# Reshaping a nanobody against a DUF5629 protein

The target is a DUF5629 domain-containing protein from Pseudomonas saxonica.

Target sequence: MSESNQTLRATLETSDMVVIDGLYAFDFSMDEKGLFIIAMEGRVEKRWNFTAAQIEAAVFNDQLQSWLLNGDAGEHRLVCSNAFTGNNNDEESEVADEA

Starting nanobody: DVQLVESGGGLVQPGGSLRLSCAASGDGSLVHIYGWYRQAPGKQRELVATIKKSGIARYADSVKGRFTISRDNAKNTVYLQMNSLRPEDTAVYYCNAGIKEGGRISDIYWGQGTLVTVSS

Co-folded model of the target and the binder:
Amino acid sequence: MSESNQTLRATLETSDMVVIDGLYAFDFSMDEKGLFIIAMEGRVEKRWNFTAAQIEAAVFNDQLQSWLLNGDAGEHRLVCSNAFTGNNNDEESEVADEA
Amino acid sequence: DVQLVESGGGLVQPGGSLRLSCAASGDGSLVHIYGWYRQAPGKQRELVATIKKSGIARYADSVKGRFTISRDNAKNTVYLQMNSLRPEDTAVYYCNAGIKEGGRISDIYWGQGTLVTVSS
């Protein structure tokens, strides 16, 4: 059993991909002031900003297998994952893109 | 500003391969992240893959294991190697590029697209 993902902040620090409200993020970044997410819904740029307080208040919902995060415009659902190919991988990194 | 030009699209049989390229001119050296998106007839443009300047790549589930995104920072060019192509991969493929300002993506630029047709 792992306890490494107890808070949203800790989870985001090790995440490569975020899906917000069902949209794959184009990019996301986090610093001491908050979390910024940008995604494309079709051709429309969607941008979210969450304060440090909003991040710290997020809770993991076991039924939805996702984080519930309240922003200024309401509740959002975040799925965080470690899909990767690149630098500083885990010990058993495979070059899955040989083809 | 960044100008993006895709190339490499075409007609391919199911199971075949294609390699797309997207060259960035203008401020191409400032591109933090490239993406490939695709738009099938009657559907919205959807993410296929992204790659950061660091080399970290991410994929939509539908293409994992079949597509590989890569970038050549010296040439300001991003590539999409598409293997095991299926008819449902038929779409116009667009690249985009994000420039960071203040630690966040401030501007996104799009190419005009290249058509990939996978005929059964």

The site lies mostly on beta strands. There the target presents hydrophobic F26, F36, I38 and M40 alongside charged D16, D27, E45 and R47, with Y24 in a loop.

Residues are numbered sequentially along each chain, not by an antibody scheme. Every structure here is predicted, and each binding outcome is computed from the modelled interface, not measured. Each variant alters the baseline, the best nanobody so far.

## 1. Y to F at position 34

Y34, in the binder's CDR1 loop, only grazes target F26. With phenylalanine there, computed binding is about level, and the baseline stays. F34 is just as peripheral, although the pose shifts and binder D61 gains a backbone hydrogen bond to target Y24. The hydroxyl appears dispensable.

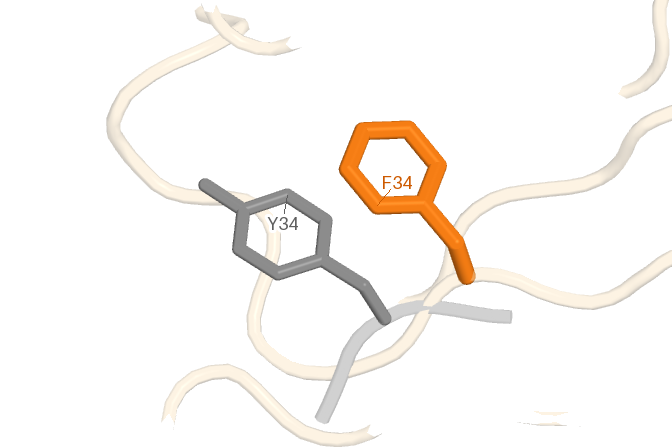
Y to F at position 34, old side chain gray and new orange, with no target residue (blue in these close-ups) near enough to draw. Dashes in these pictures mark polar contacts in a single prediction; a bond that most other predictions lack is treated as absent in the text.

## 2. K to Y at position 100, E to A at position 101

In CDR3, K100 brushes target D27, while E101 has no stable partner. Computed binding goes up, and both changes enter the baseline.

Y100 lies against target D27 and hydrogen-bonds to it, A101 stays unengaged, and binder D61 gains the backbone bond to target Y24. Tyrosine's ring and hydroxyl may help, but so might removing a negative charge near an acidic target.

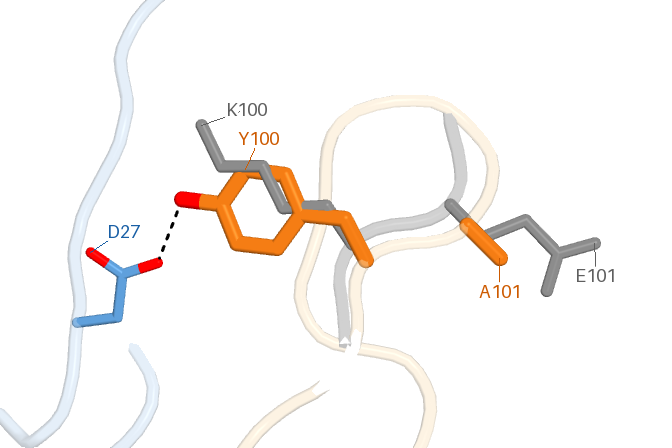
K to Y at position 100 and E to A at position 101, with target D27.

## 3. K to H at position 52, R to K at position 58

Both CDR2 residues form salt bridges with target D27. R58 also touches target D16 and F28 and hydrogen-bonds to the D16 backbone. The pair is predicted to be harmless, but is not adopted.

H52 has no lasting contact, and K58 keeps only the D16 interactions. The lost salt bridges seem to contribute little, as often happens where water competes for charged groups.

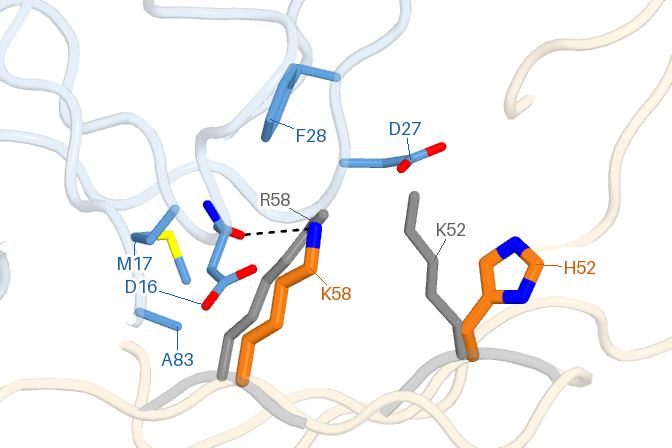
K to H at position 52 and R to K at position 58, with target D16, D27 and F28.

## 4. I to P at position 33, I to V at position 56

I33 in CDR1 rests on target F26 and D27; I56 in CDR2 touches nothing consistently. Computed binding goes down sharply, so the baseline stands.

P33 meets the same residues and V56 skims target D16, but binder A60 and D61 lose hold of target Y24. Proline restricts the backbone and lacks an amide hydrogen, so it may distort CDR1, though its effect is not isolated.

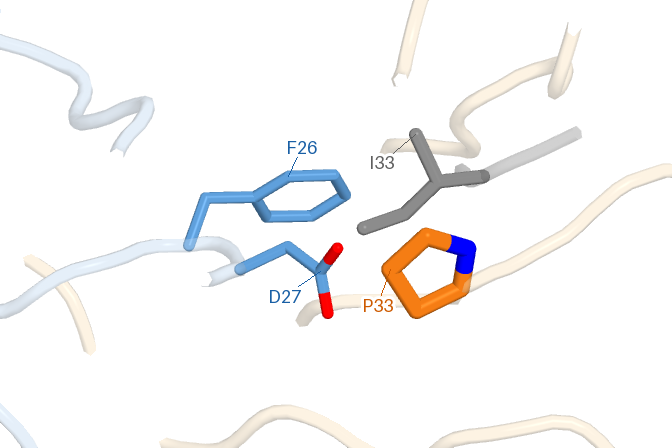
I to P at position 33, with target F26 and D27.

## 5. T to I at position 50, Y to N at position 100

T50 in CDR2 sits against target F26, and Y100 bonds to target D27. This variant is predicted to be harmful and is dropped.

I50 still reaches F26, whereas N100 loses steady contact. The cost could come from that loss, from extra bulk beside F26, or from both.

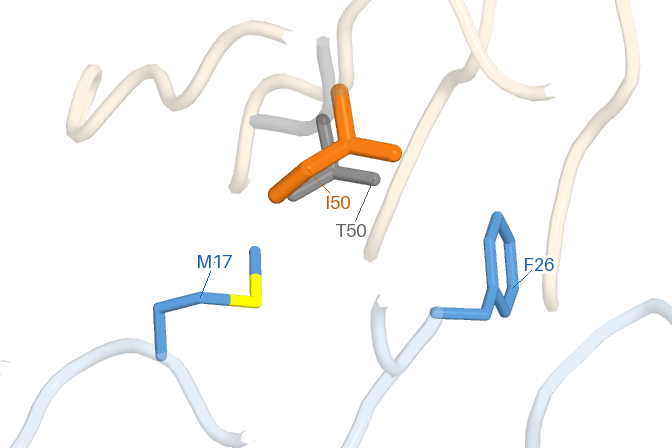
T to I at position 50, with target M17 and F26.

## 6. Y to R at position 100, S to T at position 106

Y100 leans on and bonds to target D27, while S106, also in CDR3, lightly touches target R47. Computed binding goes down, and neither change is kept.

T106 behaves like the serine. R100 only grazes target D27 and S29, and binder I33 and K52 lose their D27 contacts. An opposite charge apparently does not ensure a fit around this aspartate.

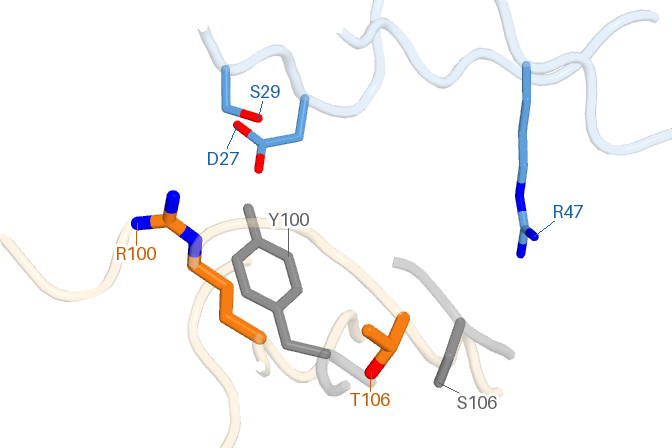
Y to R at position 100 and S to T at position 106, with target D27, S29 and R47.

## 7. R to I at position 58, R to F at position 104

R58 engages target D16, D27 and F28, and R104 in CDR3 lies against target F36. Together the changes are predicted to be harmful, leaving the baseline in place.

The pose shifts, I58 meets target M17 and A83, and F104 stays on F36. Losing the arginines' polar groups or accommodating different shapes could be responsible.

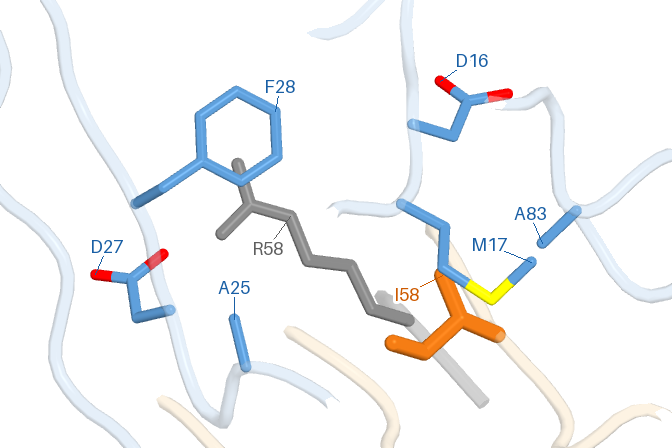
R to I at position 58, with target D16, M17, D27, F28 and A83.

## 8. G to T at position 35, I to W at position 105

G35 in CDR1 just reaches target F26. I105 in CDR3 nestles among target F26, D27 and I38, with a backbone hydrogen bond to target R47. Computed binding goes down steeply, and the variant is discarded.

The complex cannot be modelled reliably, so its contacts are unknown. Both changes add bulk near F26, making crowding a plausible cause.

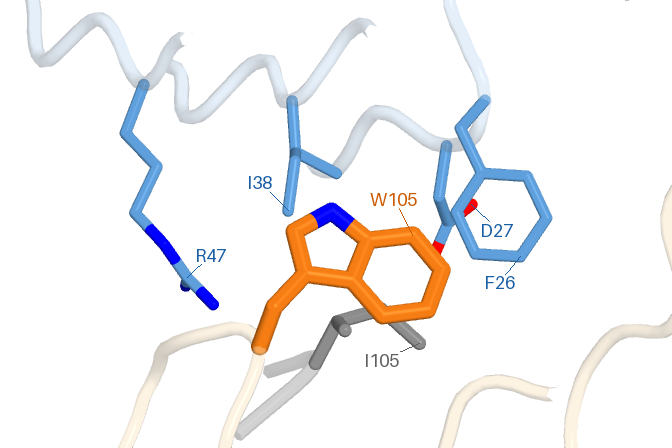
I to W at position 105, overlaid on the baseline pose with target F26, D27, I38 and R47.

## 9. I to V at position 105, I to V at position 108

Both CDR3 isoleucines touch target F26; I105 also meets target D27 and I38, and I108 target M40 and E45. Trimming them is predicted to be helpful, and this becomes the baseline.

V105 retains its contacts, including the backbone bond to target R47, while V108 gives up only F26. Valine keeps isoleucine's beta branch with one less carbon, which may let the loop settle more easily.

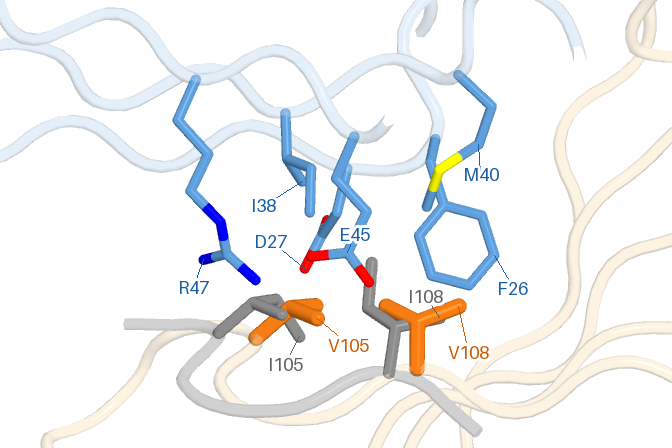
I to V at positions 105 and 108, with target F26, D27, I38, M40, E45 and R47.

## 10. I to P at position 56, Y to S at position 100

In this baseline, I56 contacts target S93 and Y100 hydrogen-bonds to target D27. Computed binding hardly moves, and the baseline is retained.

P56 brushes target D16 and F84, S100 has no stable partner, and binder V105 leaves target F26. A new backbone bond from binder G103 to target S29 may compensate. Tyrosine seems replaceable in this setting.

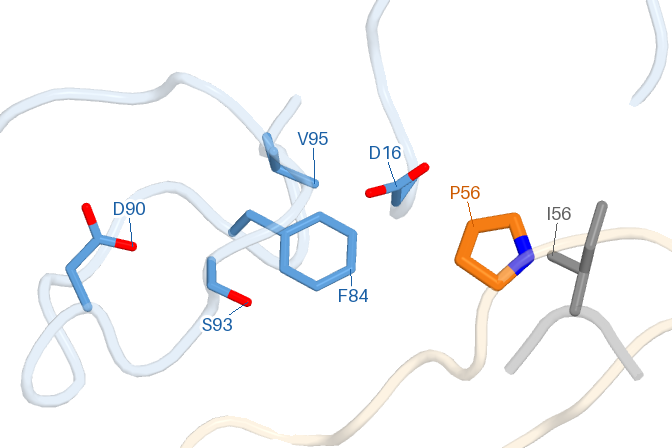
I to P at position 56, with target D16, F84 and S93.

## 11. I to L at position 33, A to L at position 97

I33 presses on target F26 and D27, and A97 in CDR3 is at the fringe of F26. With two leucines, computed binding goes down; neither is carried forward.

Both keep the old contacts, and others appear, including binder V108 on F26. The contacts therefore do not explain the decline.

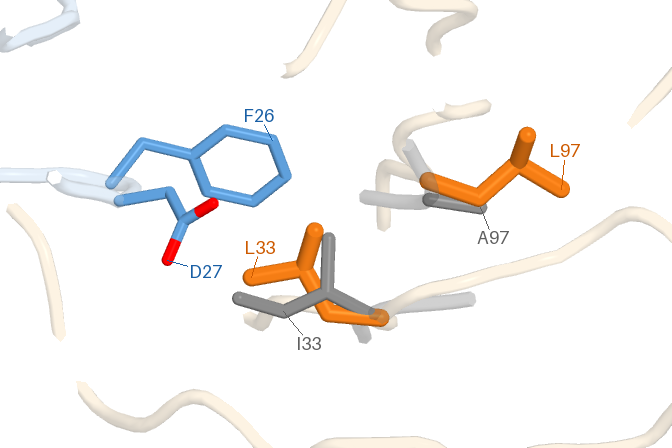
I to L at position 33 and A to L at position 97, with target F26 and D27.

## 12. R to A at position 58

R58 now lies against target D16 and M17 and hydrogen-bonds to the D16 backbone. Computed binding goes up, and A58 joins the baseline.

Alanine loses the hydrogen bond but still touches both residues. The pose shifts, and binder Y100 again rests against target D27. This lone change earns the credit, perhaps because a small side chain lets the surfaces seat better.

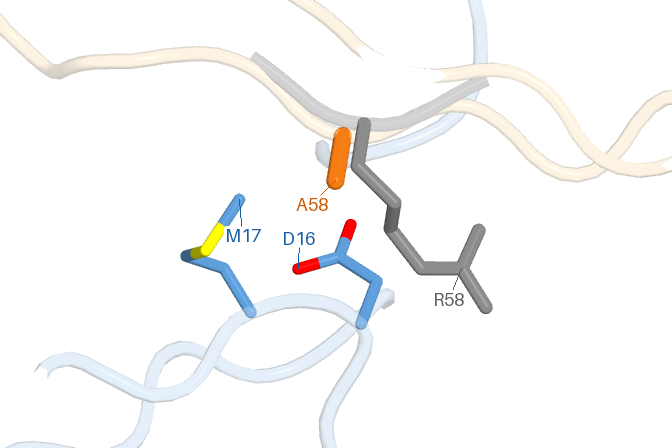
R to A at position 58, with target D16 and M17.

## 13. I to L at position 33, V to L at position 105

Both residues contact target F26 and D27; V105 also meets target I38 and R47. The combination is predicted to be very harmful and is set aside.

In a shifted pose, L33 keeps its partners, but L105 loses D27 and the backbone bond to R47. Binder K52 loses its salt bridge, and V108 trades target E45 for F26. Leucine branches farther from the backbone, which may fit this patch poorly.

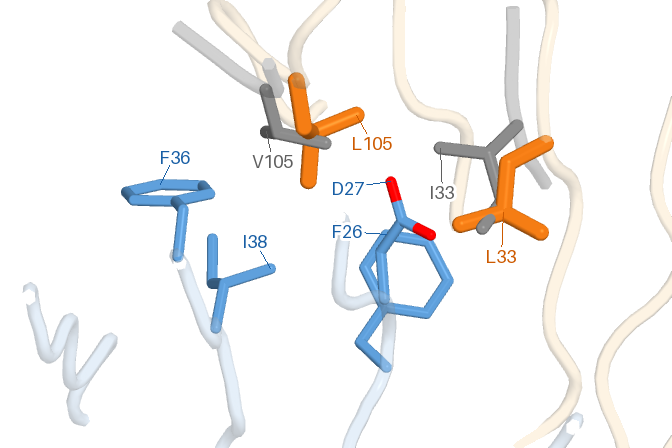
I to L at position 33 and V to L at position 105, with target F26, D27, F36 and I38.

## 14. S to D at position 106

S106 makes a backbone hydrogen bond to target R47. Aspartate is predicted to be harmless, and the baseline keeps serine. The bond persists, probably because it depends little on the side chain, and no salt bridge appears.

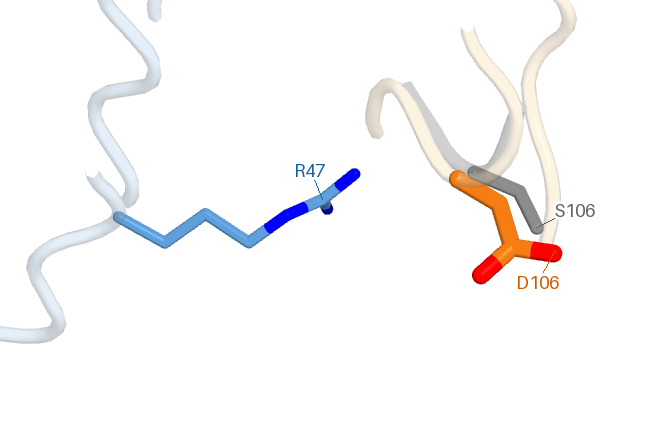
S to D at position 106, with target R47.

## 15. A to N at position 57

A57 in CDR2 makes glancing contact with target D16. Computed binding is essentially unchanged, so alanine stays. N57 engages D16 no more closely, suggesting a tolerant position at the rim.

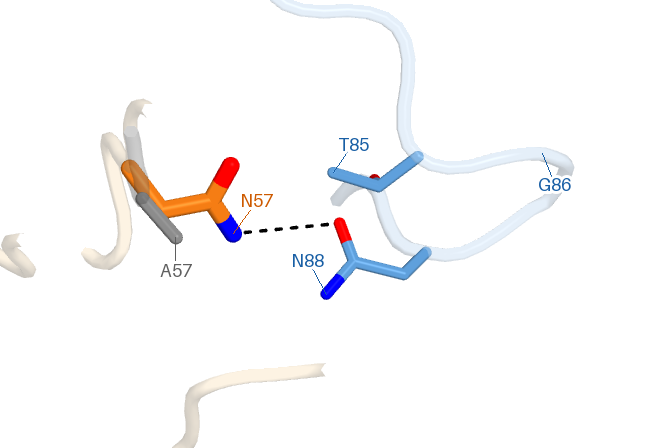
A to N at position 57, with target T85, G86 and N88.

## 16. T to L at position 50, I to L at position 51

T50 touches target F26, while neighbouring I51 has no regular partner. Here computed binding goes down, and the baseline holds.

L50 remains on F26 and L51 stays unengaged, but the pose shifts. Binder V108 gains F26, while binder I33, R45 and A60 lose target D27, R43 and Y24, respectively. As in variant 5, bulk at position 50 is a possible cause.

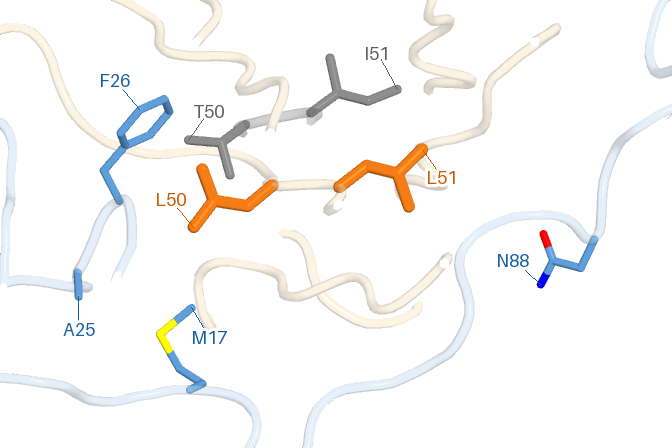
T to L at position 50 and I to L at position 51, with target M17, A25 and F26.

## The resulting design

The best design is variant 12, which carries Y100, A101, V105, V108 and A58. Its computed binding is far above that of the start, and its interface is confidently predicted.

Final sequence: DVQLVESGGGLVQPGGSLRLSCAASGDGSLVHIYGWYRQAPGKQRELVATIKKSGIAAYADSVKGRFTISRDNAKNTVYLQMNSLRPEDTAVYYCNAGIYAGGRVSDVYWGQGTLVTVSS

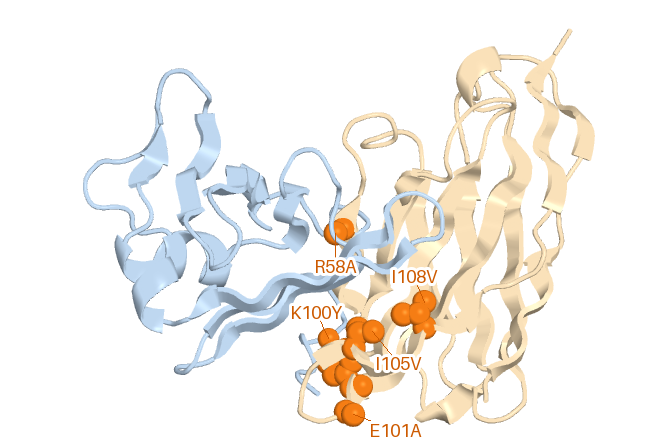
The final complex, target pale blue and binder pale orange, with side chains that differ from the start as orange spheres.

## What this target wants

The predictions favor a closely fitted cover over target F26, I38 and M40, supplied by binder I33, T50, N96, V105 and V108 and the framework aromatics Y37 and W110. Beta-branched side chains fare best: isoleucine at 33, threonine at 50 and valine at 105 and 108, although these positions are only changed in pairs.

Around that core, the binder's CDR3 makes backbone hydrogen bonds to target S29 and R47, and its L47, A60 and D61 hold target Y24. Binder Y100 and K52 suit target D27, though neither appears essential. The clearest single preference is for small alanine over arginine at binder position 58, while positions 34, 57 and 106 tolerate the single changes tried.

The predictions argue against proline or leucine at binder position 33 and against larger side chains around target F26. Fit appears to matter more than added hydrophobic bulk, charge pairing or extra contacts.